Scientist: The target is ribosomal RNA small subunit methyltransferase G from Parvibaculum lavamentivorans. Its site is a patch of helices and flanking loops, and the design is a 79-residue minibinder.

Target sequence: MTQHIVSGGPQVVDSESFSALTNVSRETLDRLLSYEALLRKWQKSINLVSNGSLPELWRRHMLDSAQLVCLVPESARRWIDLGSGGGFPGLVIAILLRERPGFQMHLVESDQRKCVFMREVARVTGAPATVHTVRIEAFAQGAEAGDVVSARALAPLDRLFGWAAPLFGPETIGLFLKGQGLQDELTLARESWIFDAEFSPSQSDPEGSVLKVRGLHGPDGQPHRR

Starting design: GLTDEEKINAAFDQAKEKGRALFKKMGATDEELAAFEKEVDDVRADYFAKGGKAEGAYFYQLRKVFPPILKLRAKLEAR

The two are predicted to dock like this:
Amino acid sequence: MTQHIVSGGPQVVDSESFSALTNVSRETLDRLLSYEALLRKWQKSINLVSNGSLPELWRRHMLDSAQLVCLVPESARRWIDLGSGGGFPGLVIAILLRERPGFQMHLVESDQRKCVFMREVARVTGAPATVHTVRIEAFAQGAEAGDVVSARALAPLDRLFGWAAPLFGPETIGLFLKGQGLQDELTLARESWIFDAEFSPSQSDPEGSVLKVRGLHGPDGQPHRR
Amino acid sequence: GLTDEEKINAAFDQAKEKGRALFKKMGATDEELAAFEKEVDDVRADYFAKGGKAEGAYFYQLRKVFPPILKLRAKLEAR
């Protein structure tokens, strides 16, 4: 039995349908296409994303990242993306918002090869992104709070919040792309963390969620920042 | 060159054109298409009422039009 899904079905997202959903300019779409080309080239040598996700790259990576823009505070300028890997969501967001005055993406990733890849994408696409080749803990010790802190599938929430909390100020929004088991992760995270959370179904993954977090701090009421 | 008003209108008109084409392909009814276009027009009117400029139009459009686009897409996918 061959499952040949007709192109243009409801769950199929390609660059053309992505363009219609996001109304990107031709110039922006061309930059995202350059990102795709670089990703496919480098994926042959390093694990930027899962190989199984490549046939669905525009749904599982591009749209998955772009959906976060709906939740961005209008005042947001400083965005910190943790464990960025192949650059998702951070590089997609940076490309989409590259003309926004004062906007800067900070991509935090400890793997040197992935960081070299992300720097090349930023160079080719003109994305306003700084790649920090550093462990998240070290980055957080020296960094100002972000307006947005994001992560995708980096760790269970209780561990992720340990990394993210030092980057939270009073107005910081956390945007986390999560898969199955979110309720169990929230229950466990509540044992160690205080936060307000809202979540909605993912627009790219029928079993995923977008988690929006505010007020993240430890039980002593203090973020771990300088 | 184009005025700020003309650039803003072009961005929103393009959002309507692209969205209409996509949703028609996905099986949206004429009523659903008209409702989508009205939502885009309402966002545009709000942007003008706030004194929006051409250079801010894309970010505003993306933040405000993307949610109703995603909502209609999800509805059509559920059919």

Colleague: All the structures and binding effects here are computed predictions, not laboratory measurements. The binder meets the site with its first and third helices. Each variant is compared with the template, the best design so far.

Scientist: With Q14N, is binding tightened or loosened?

Colleague: Greatly loosened, by the look of the prediction. Binder Gln14, in the first helix, hydrogen-bonds to target Asn23. Asparagine keeps the amide but is one carbon shorter, and the variant has no reliable placement, so reach may matter.

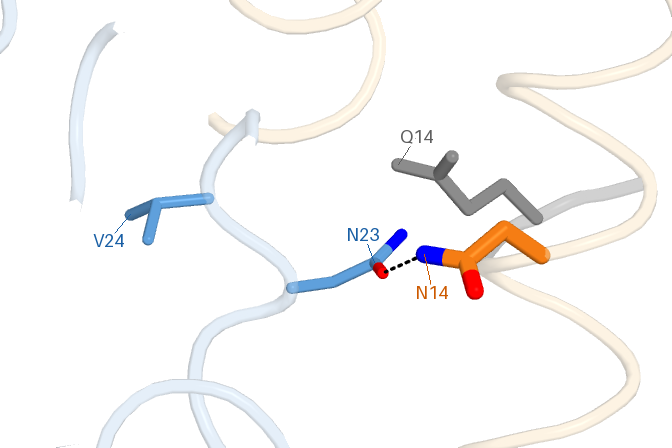
Q14N near target Asn23 and Val24, with the old side chain gray, the new one orange and target residues blue. Here and below, any dashes link polar atoms that lie close in one sampled model; some don't hold up in repeat predictions, and the text doesn't count them.

Scientist: Does Q61S reduce the binder's affinity?

Colleague: Yes, predicted affinity falls sharply. From the third helix, binder Gln61 rests against the same target Asn23 and hydrogen-bonds to it. Serine is probably too short to do either, and no convincing complex forms.

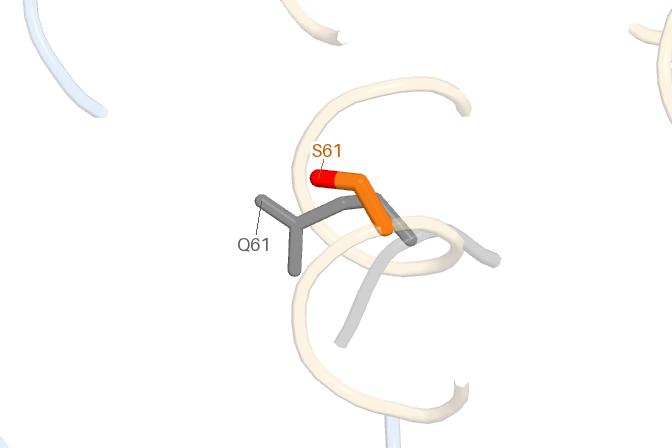
Q61S, with the old binder laid onto the new pose.

Scientist: Does Y58W strengthen the binder's hold?

Colleague: No, modelled binding gets much weaker. Binder Tyr58, in the third helix, hydrogen-bonds to the backbone of target Thr22 and touches Val24. With tryptophan the docking becomes uncertain, perhaps because the larger ring fits this spot poorly.

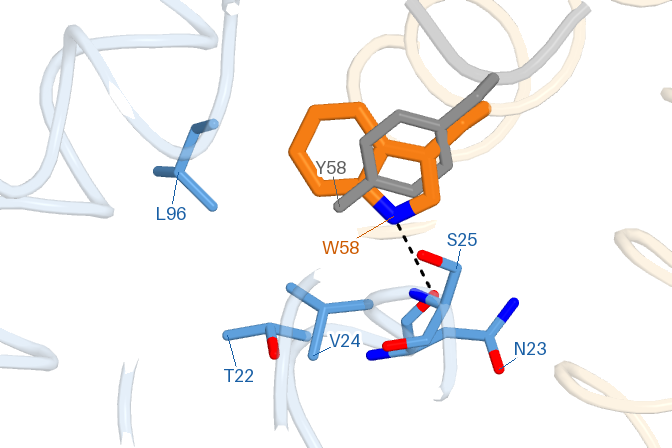
Y58W among target Thr22, Asn23, Val24, Ser25 and Leu96.

Scientist: The L70T variant and the template bind about equally. True or false?

Colleague: False; the variant is predicted to bind far worse. Binder Leu70, in the third helix, lies against target Gln203. Threonine keeps that contact and adds a hydrogen bond, and the first helix gains contacts too. However, binder Tyr58 and Arg63 lose their bonds to the target backbone, and binder Ile69 leaves target Leu21. A small, polar, beta-branched residue may seat this helix less well.

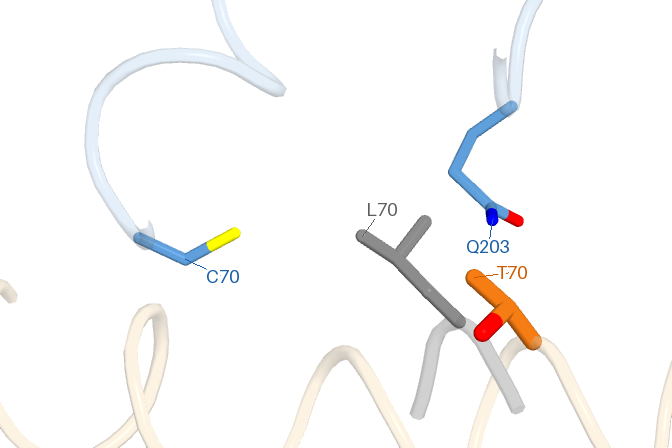
L70T beside target Cys70 and Gln203.

Scientist: Is Q14Y likely to harm binding?

Colleague: Yes, the expected harm is large. Tyrosine replaces the amide that bonds to target Asn23 with a bulky ring, and the binder finds no clear position. Since asparagine also fails, both glutamine's length and its chemistry seem to count.

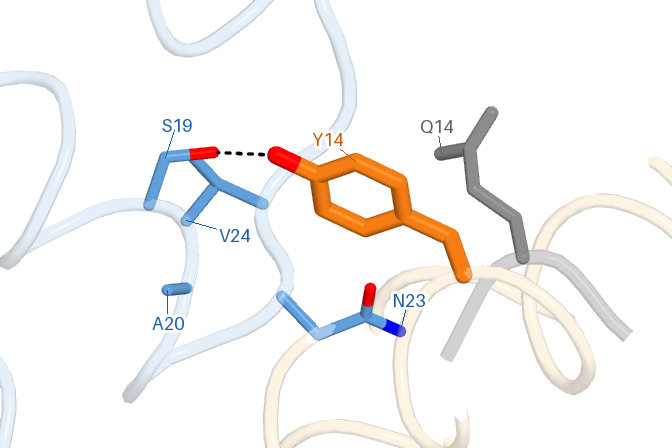
Q14Y near target Ser19, Ala20, Asn23 and Val24.

Scientist: Suppose E77R were present. Would this be a poorer binder?

Colleague: No, it is predicted to be about as good. Binder Glu77, near the end of the third helix, touches target Pro10 and Gln11. Arginine hydrogen-bonds to the former's backbone and to the latter, while binder Tyr58 loses target Thr22 and Val24. Gains and losses may cancel, and the template keeps glutamate.

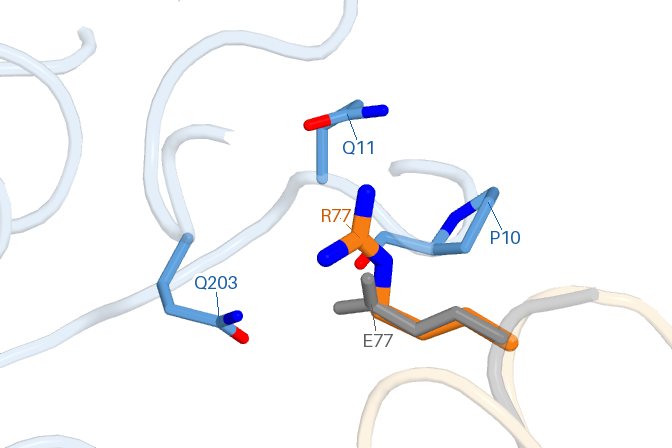
E77R with target Pro10, Gln11 and Gln203.

Scientist: With R63K, is binding tightened or loosened?

Colleague: Seemingly neither, as modelled. Binder Arg63, in the third helix, bonds to the backbone of target Val72 and touches Glu74. Lysine, also long and positive, does both and reaches the backbone of target Cys70. Meanwhile target Asn23 trades its bond with binder Gln14 for bonds with binder Ala15 and Lys18. Arginine stays.

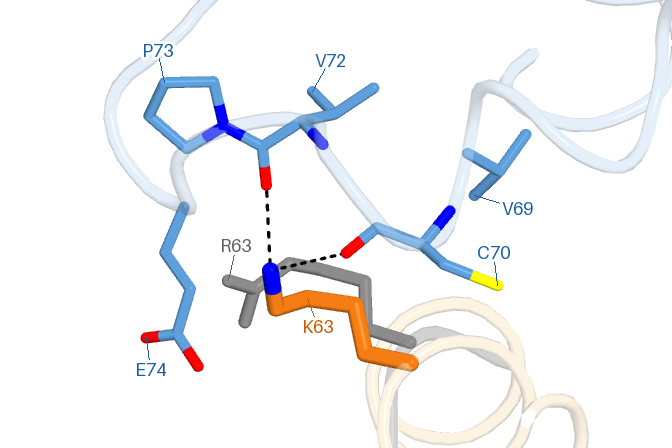
R63K beside target Cys70, Val72 and Glu74.

Scientist: Does Q61S/R63Y reduce affinity?

Colleague: Yes, computed affinity drops steeply, with no dependable pose. The changes replace the side chains that bond to target Asn23 and the Val72 backbone. Q61S is very damaging alone, so the tyrosine's own effect is unknown.

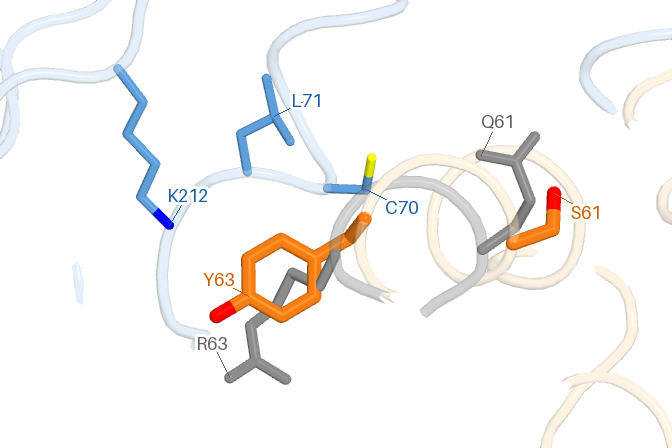
Q61S/R63Y with target Cys70, Leu71 and Lys212, the old binder laid onto the new pose.

Scientist: Does L62Y strengthen the hold on the target?

Colleague: No, predicted binding gets far weaker. Binder Leu62, in the third helix, nestles against target Thr22 and Val69. Tyrosine is probably too large or too polar for that space, and the binder has no settled placement.

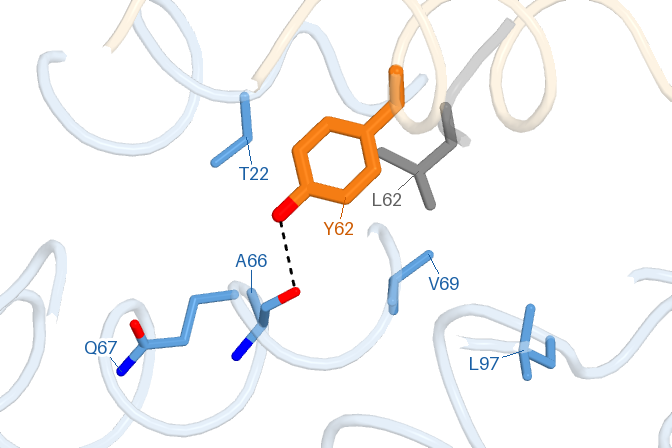
L62Y among target Thr22, Ala66, Val69 and Leu97.

Scientist: L70N/E77R binds about as well as the template. True or false?

Colleague: False; it is computed to bind much worse. The original residues touch target Gln203, Pro10 and Gln11, whereas the variant cannot be placed reliably. E77R alone is neutral, so suspicion falls on L70N, which, like L70T, swaps leucine for something polar.

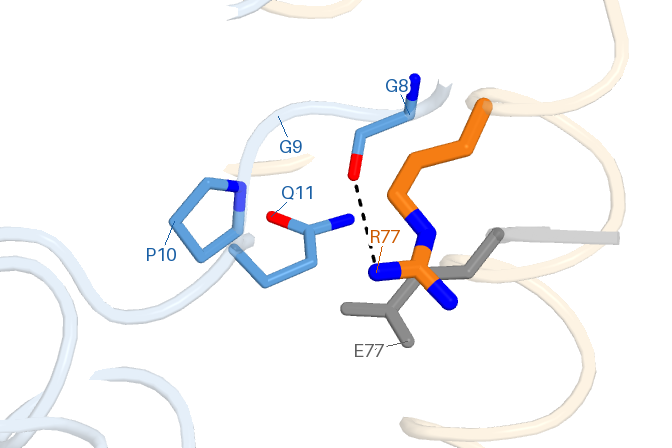
The E77R change of L70N/E77R, near target Gly8, Gly9, Pro10 and Gln11.

Scientist: Is M26F likely to be harmful?

Colleague: Yes, it is expected to weaken binding. Binder Met26, in the first helix, has no consistent target partner, while phenylalanine reaches target Val6, Gly9 and Pro10. Contacts shift along that helix: binder Gln14 and Lys18 gain some around target Asn23, but binder Ala11 and Ala15 lose theirs, and Lys18 leaves target Ala20. Accommodating the ring may cost more than it brings.

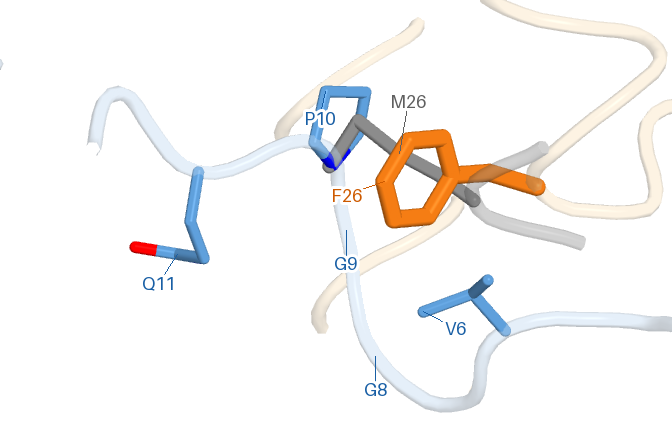
M26F near target Val6, Gly9 and Pro10.

Scientist: Suppose F66L were present. Would the binder be poorer?

Colleague: No, it is predicted to be better, and this variant becomes the template. Binder Phe66, in the third helix, touches target Leu21, Thr22, Leu63, Ala66, Gln67 and Cys70. Leucine keeps only Cys70, while binder Leu70 gains target Leu63. The contacts alone don't explain the improvement; possibly a smaller hydrophobic side chain lets the helix settle more comfortably.

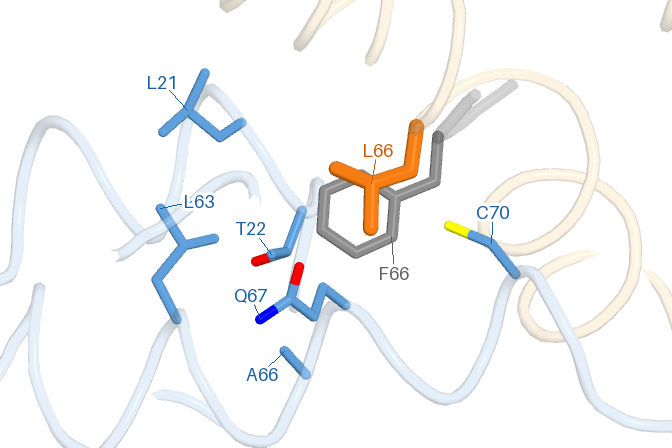
F66L among target Leu21, Thr22, Leu63 and Cys70.

Scientist: With R63I/L66Y, is binding tightened or loosened?

Colleague: Much loosened, going by the prediction, and the pose is uncertain. In this template, binder Arg63 touches target Val69 and bonds to the Val72 backbone, and binder Leu66 touches target Cys70. Isoleucine's side chain cannot make that bond and tyrosine brings back bulk, so either could be responsible.

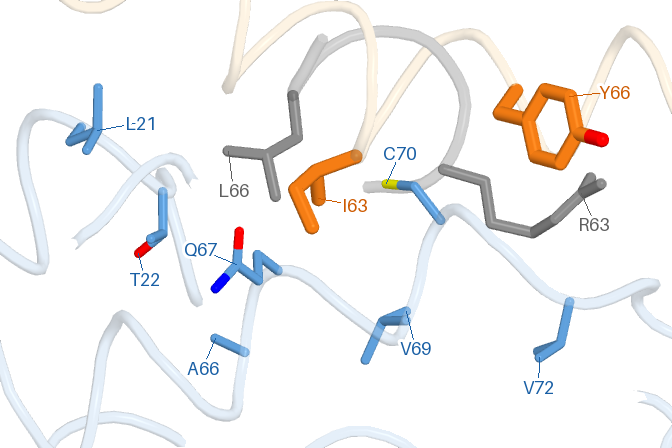
R63I/L66Y near target Leu21, Thr22, Val69, Cys70 and Val72.

Scientist: Does Q61L reduce affinity?

Colleague: Yes, the modelled loss is large, with no trustworthy complex. Leucine is close to glutamine in size, but its side chain cannot hydrogen-bond to target Asn23. Together with Q61S, this suggests the position needs both reach and a polar tip.

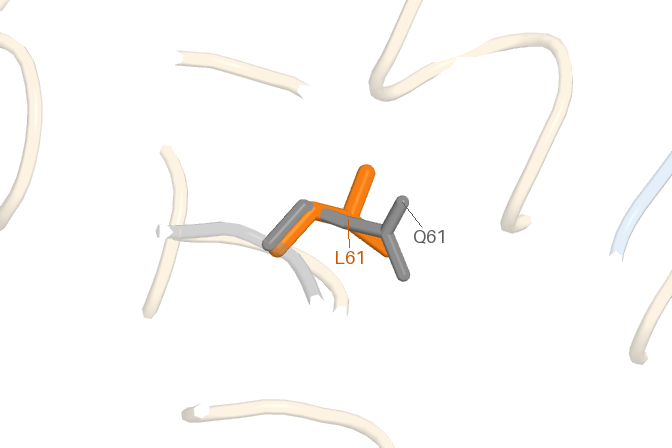
Q61L, with the old binder superimposed on the new pose.

Scientist: Does L62Y strengthen binding when the template carries F66L?

Colleague: No, predicted binding is again much weaker. Binder Leu62 still sits against target Thr22 and Val69, and tyrosine again leaves the docking unresolved. A smaller neighbour one helical turn away apparently does not help it fit.

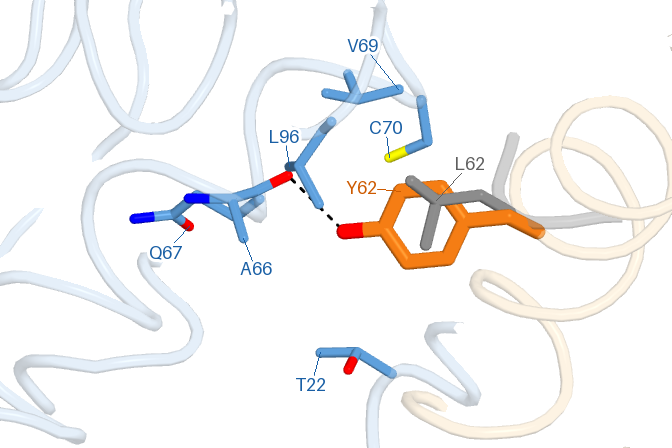
L62Y among target Thr22, Val69, Cys70 and Leu96.

Scientist: F59E/I69A and the template bind about equally. True or false?

Colleague: False; the variant is predicted to bind far better and becomes the template. Both changes are in the third helix. Binder Phe59 lies against target Val69, Val72, Glu74, Leu97 and Arg100. Glutamate keeps the last two and forms a salt bridge with the positive Arg100. Binder Ile69 rests on target Leu21, which alanine only grazes.

Elsewhere, binder Phe23, Tyr58 and Leu62 gain target Leu21, Ser25 and Leu96, respectively. Binder Glu55 leaves target Pro101, binder Tyr58 loses its bond to target Thr22, and binder Gln61 loses its packing against target Asn23. Charge pairing may help, as may room for binder Phe23, but neither change appears alone, so the credit cannot be assigned.

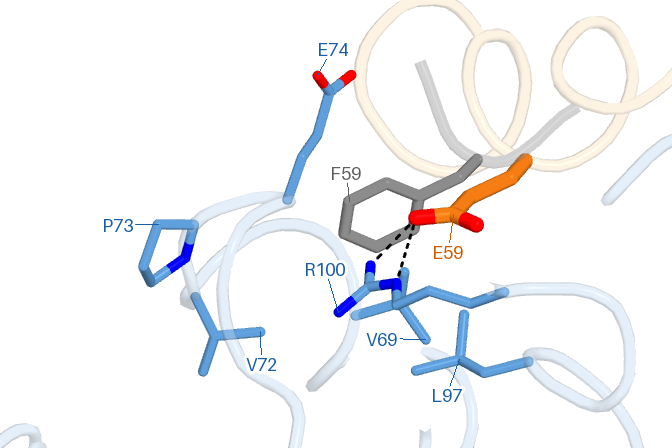
The F59E change of F59E/I69A, near target Val72, Glu74, Leu97 and Arg100.

Scientist: Is R73F likely to harm binding?

Colleague: No, a slight benefit is predicted, and the change is kept. Binder Arg73, in the third helix, touches target Leu21 and bonds to the Gln203 backbone. Phenylalanine gives up that bond and lies against target Gln11, Val13 and Leu21, a largely nonpolar patch that plausibly suits a ring. Binder Met26 and Glu77 also gain contact with target Gln11, and binder Lys18 bonds to target Asn23.

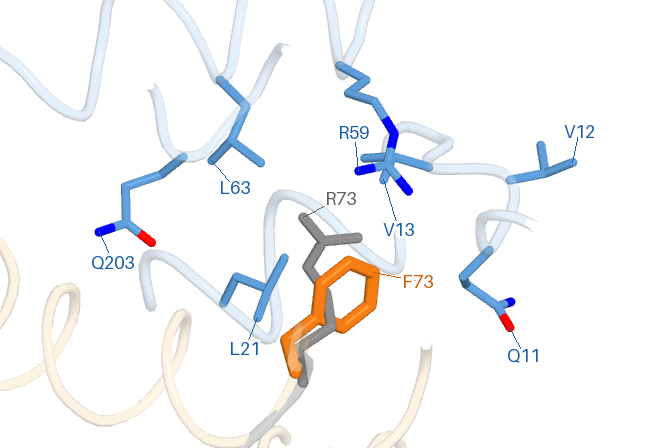
R73F near target Gln11, Val13, Leu21 and Gln203.

Scientist: Which design is best overall?

Colleague: The one carrying F59E/F66L/I69A/R73F. It has a confidently modelled interface and is predicted to bind far better than the start.

Its sequence is: GLTDEEKINAAFDQAKEKGRALFKKMGATDEELAAFEKEVDDVRADYFAKGGKAEGAYEYQLRKVLPPALKLFAKLEAR

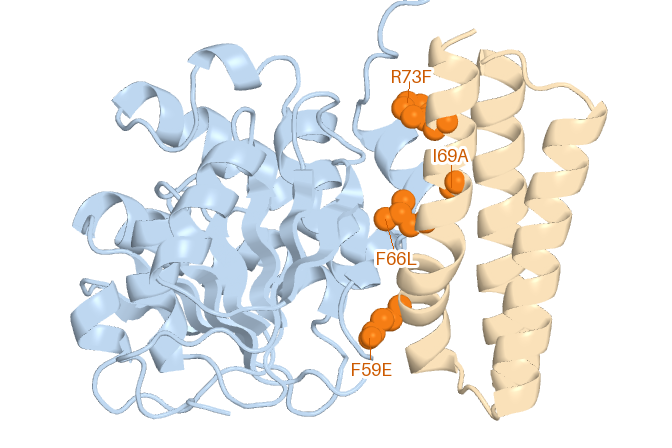
The whole final complex, with the target pale blue, the binder pale orange and side chains that differ from the start as orange spheres.

Scientist: So what does this target want from a binder?

Colleague: The predictions favor a hydrogen-bond network around target Asn23, with glutamine at binder positions 14 and 61, joined by binder Lys18. Beside it, they favor tyrosine at binder position 58 and leucines at 62, 66 and 70, which cover target Leu21, Thr22, Leu63, Val69 and Cys70. Binder position 63 takes arginine or lysine to reach the target backbone, 73 slightly prefers phenylalanine, and 77 accepts glutamate or arginine. Binder Glu59, facing target Arg100, is favored together with binder Ala69.

They disfavor shortening either glutamine or replacing its amide, larger aromatics at binder positions 26, 58 and 62, and small polar residues at 70. Fit seems to matter more here than simply adding contacts.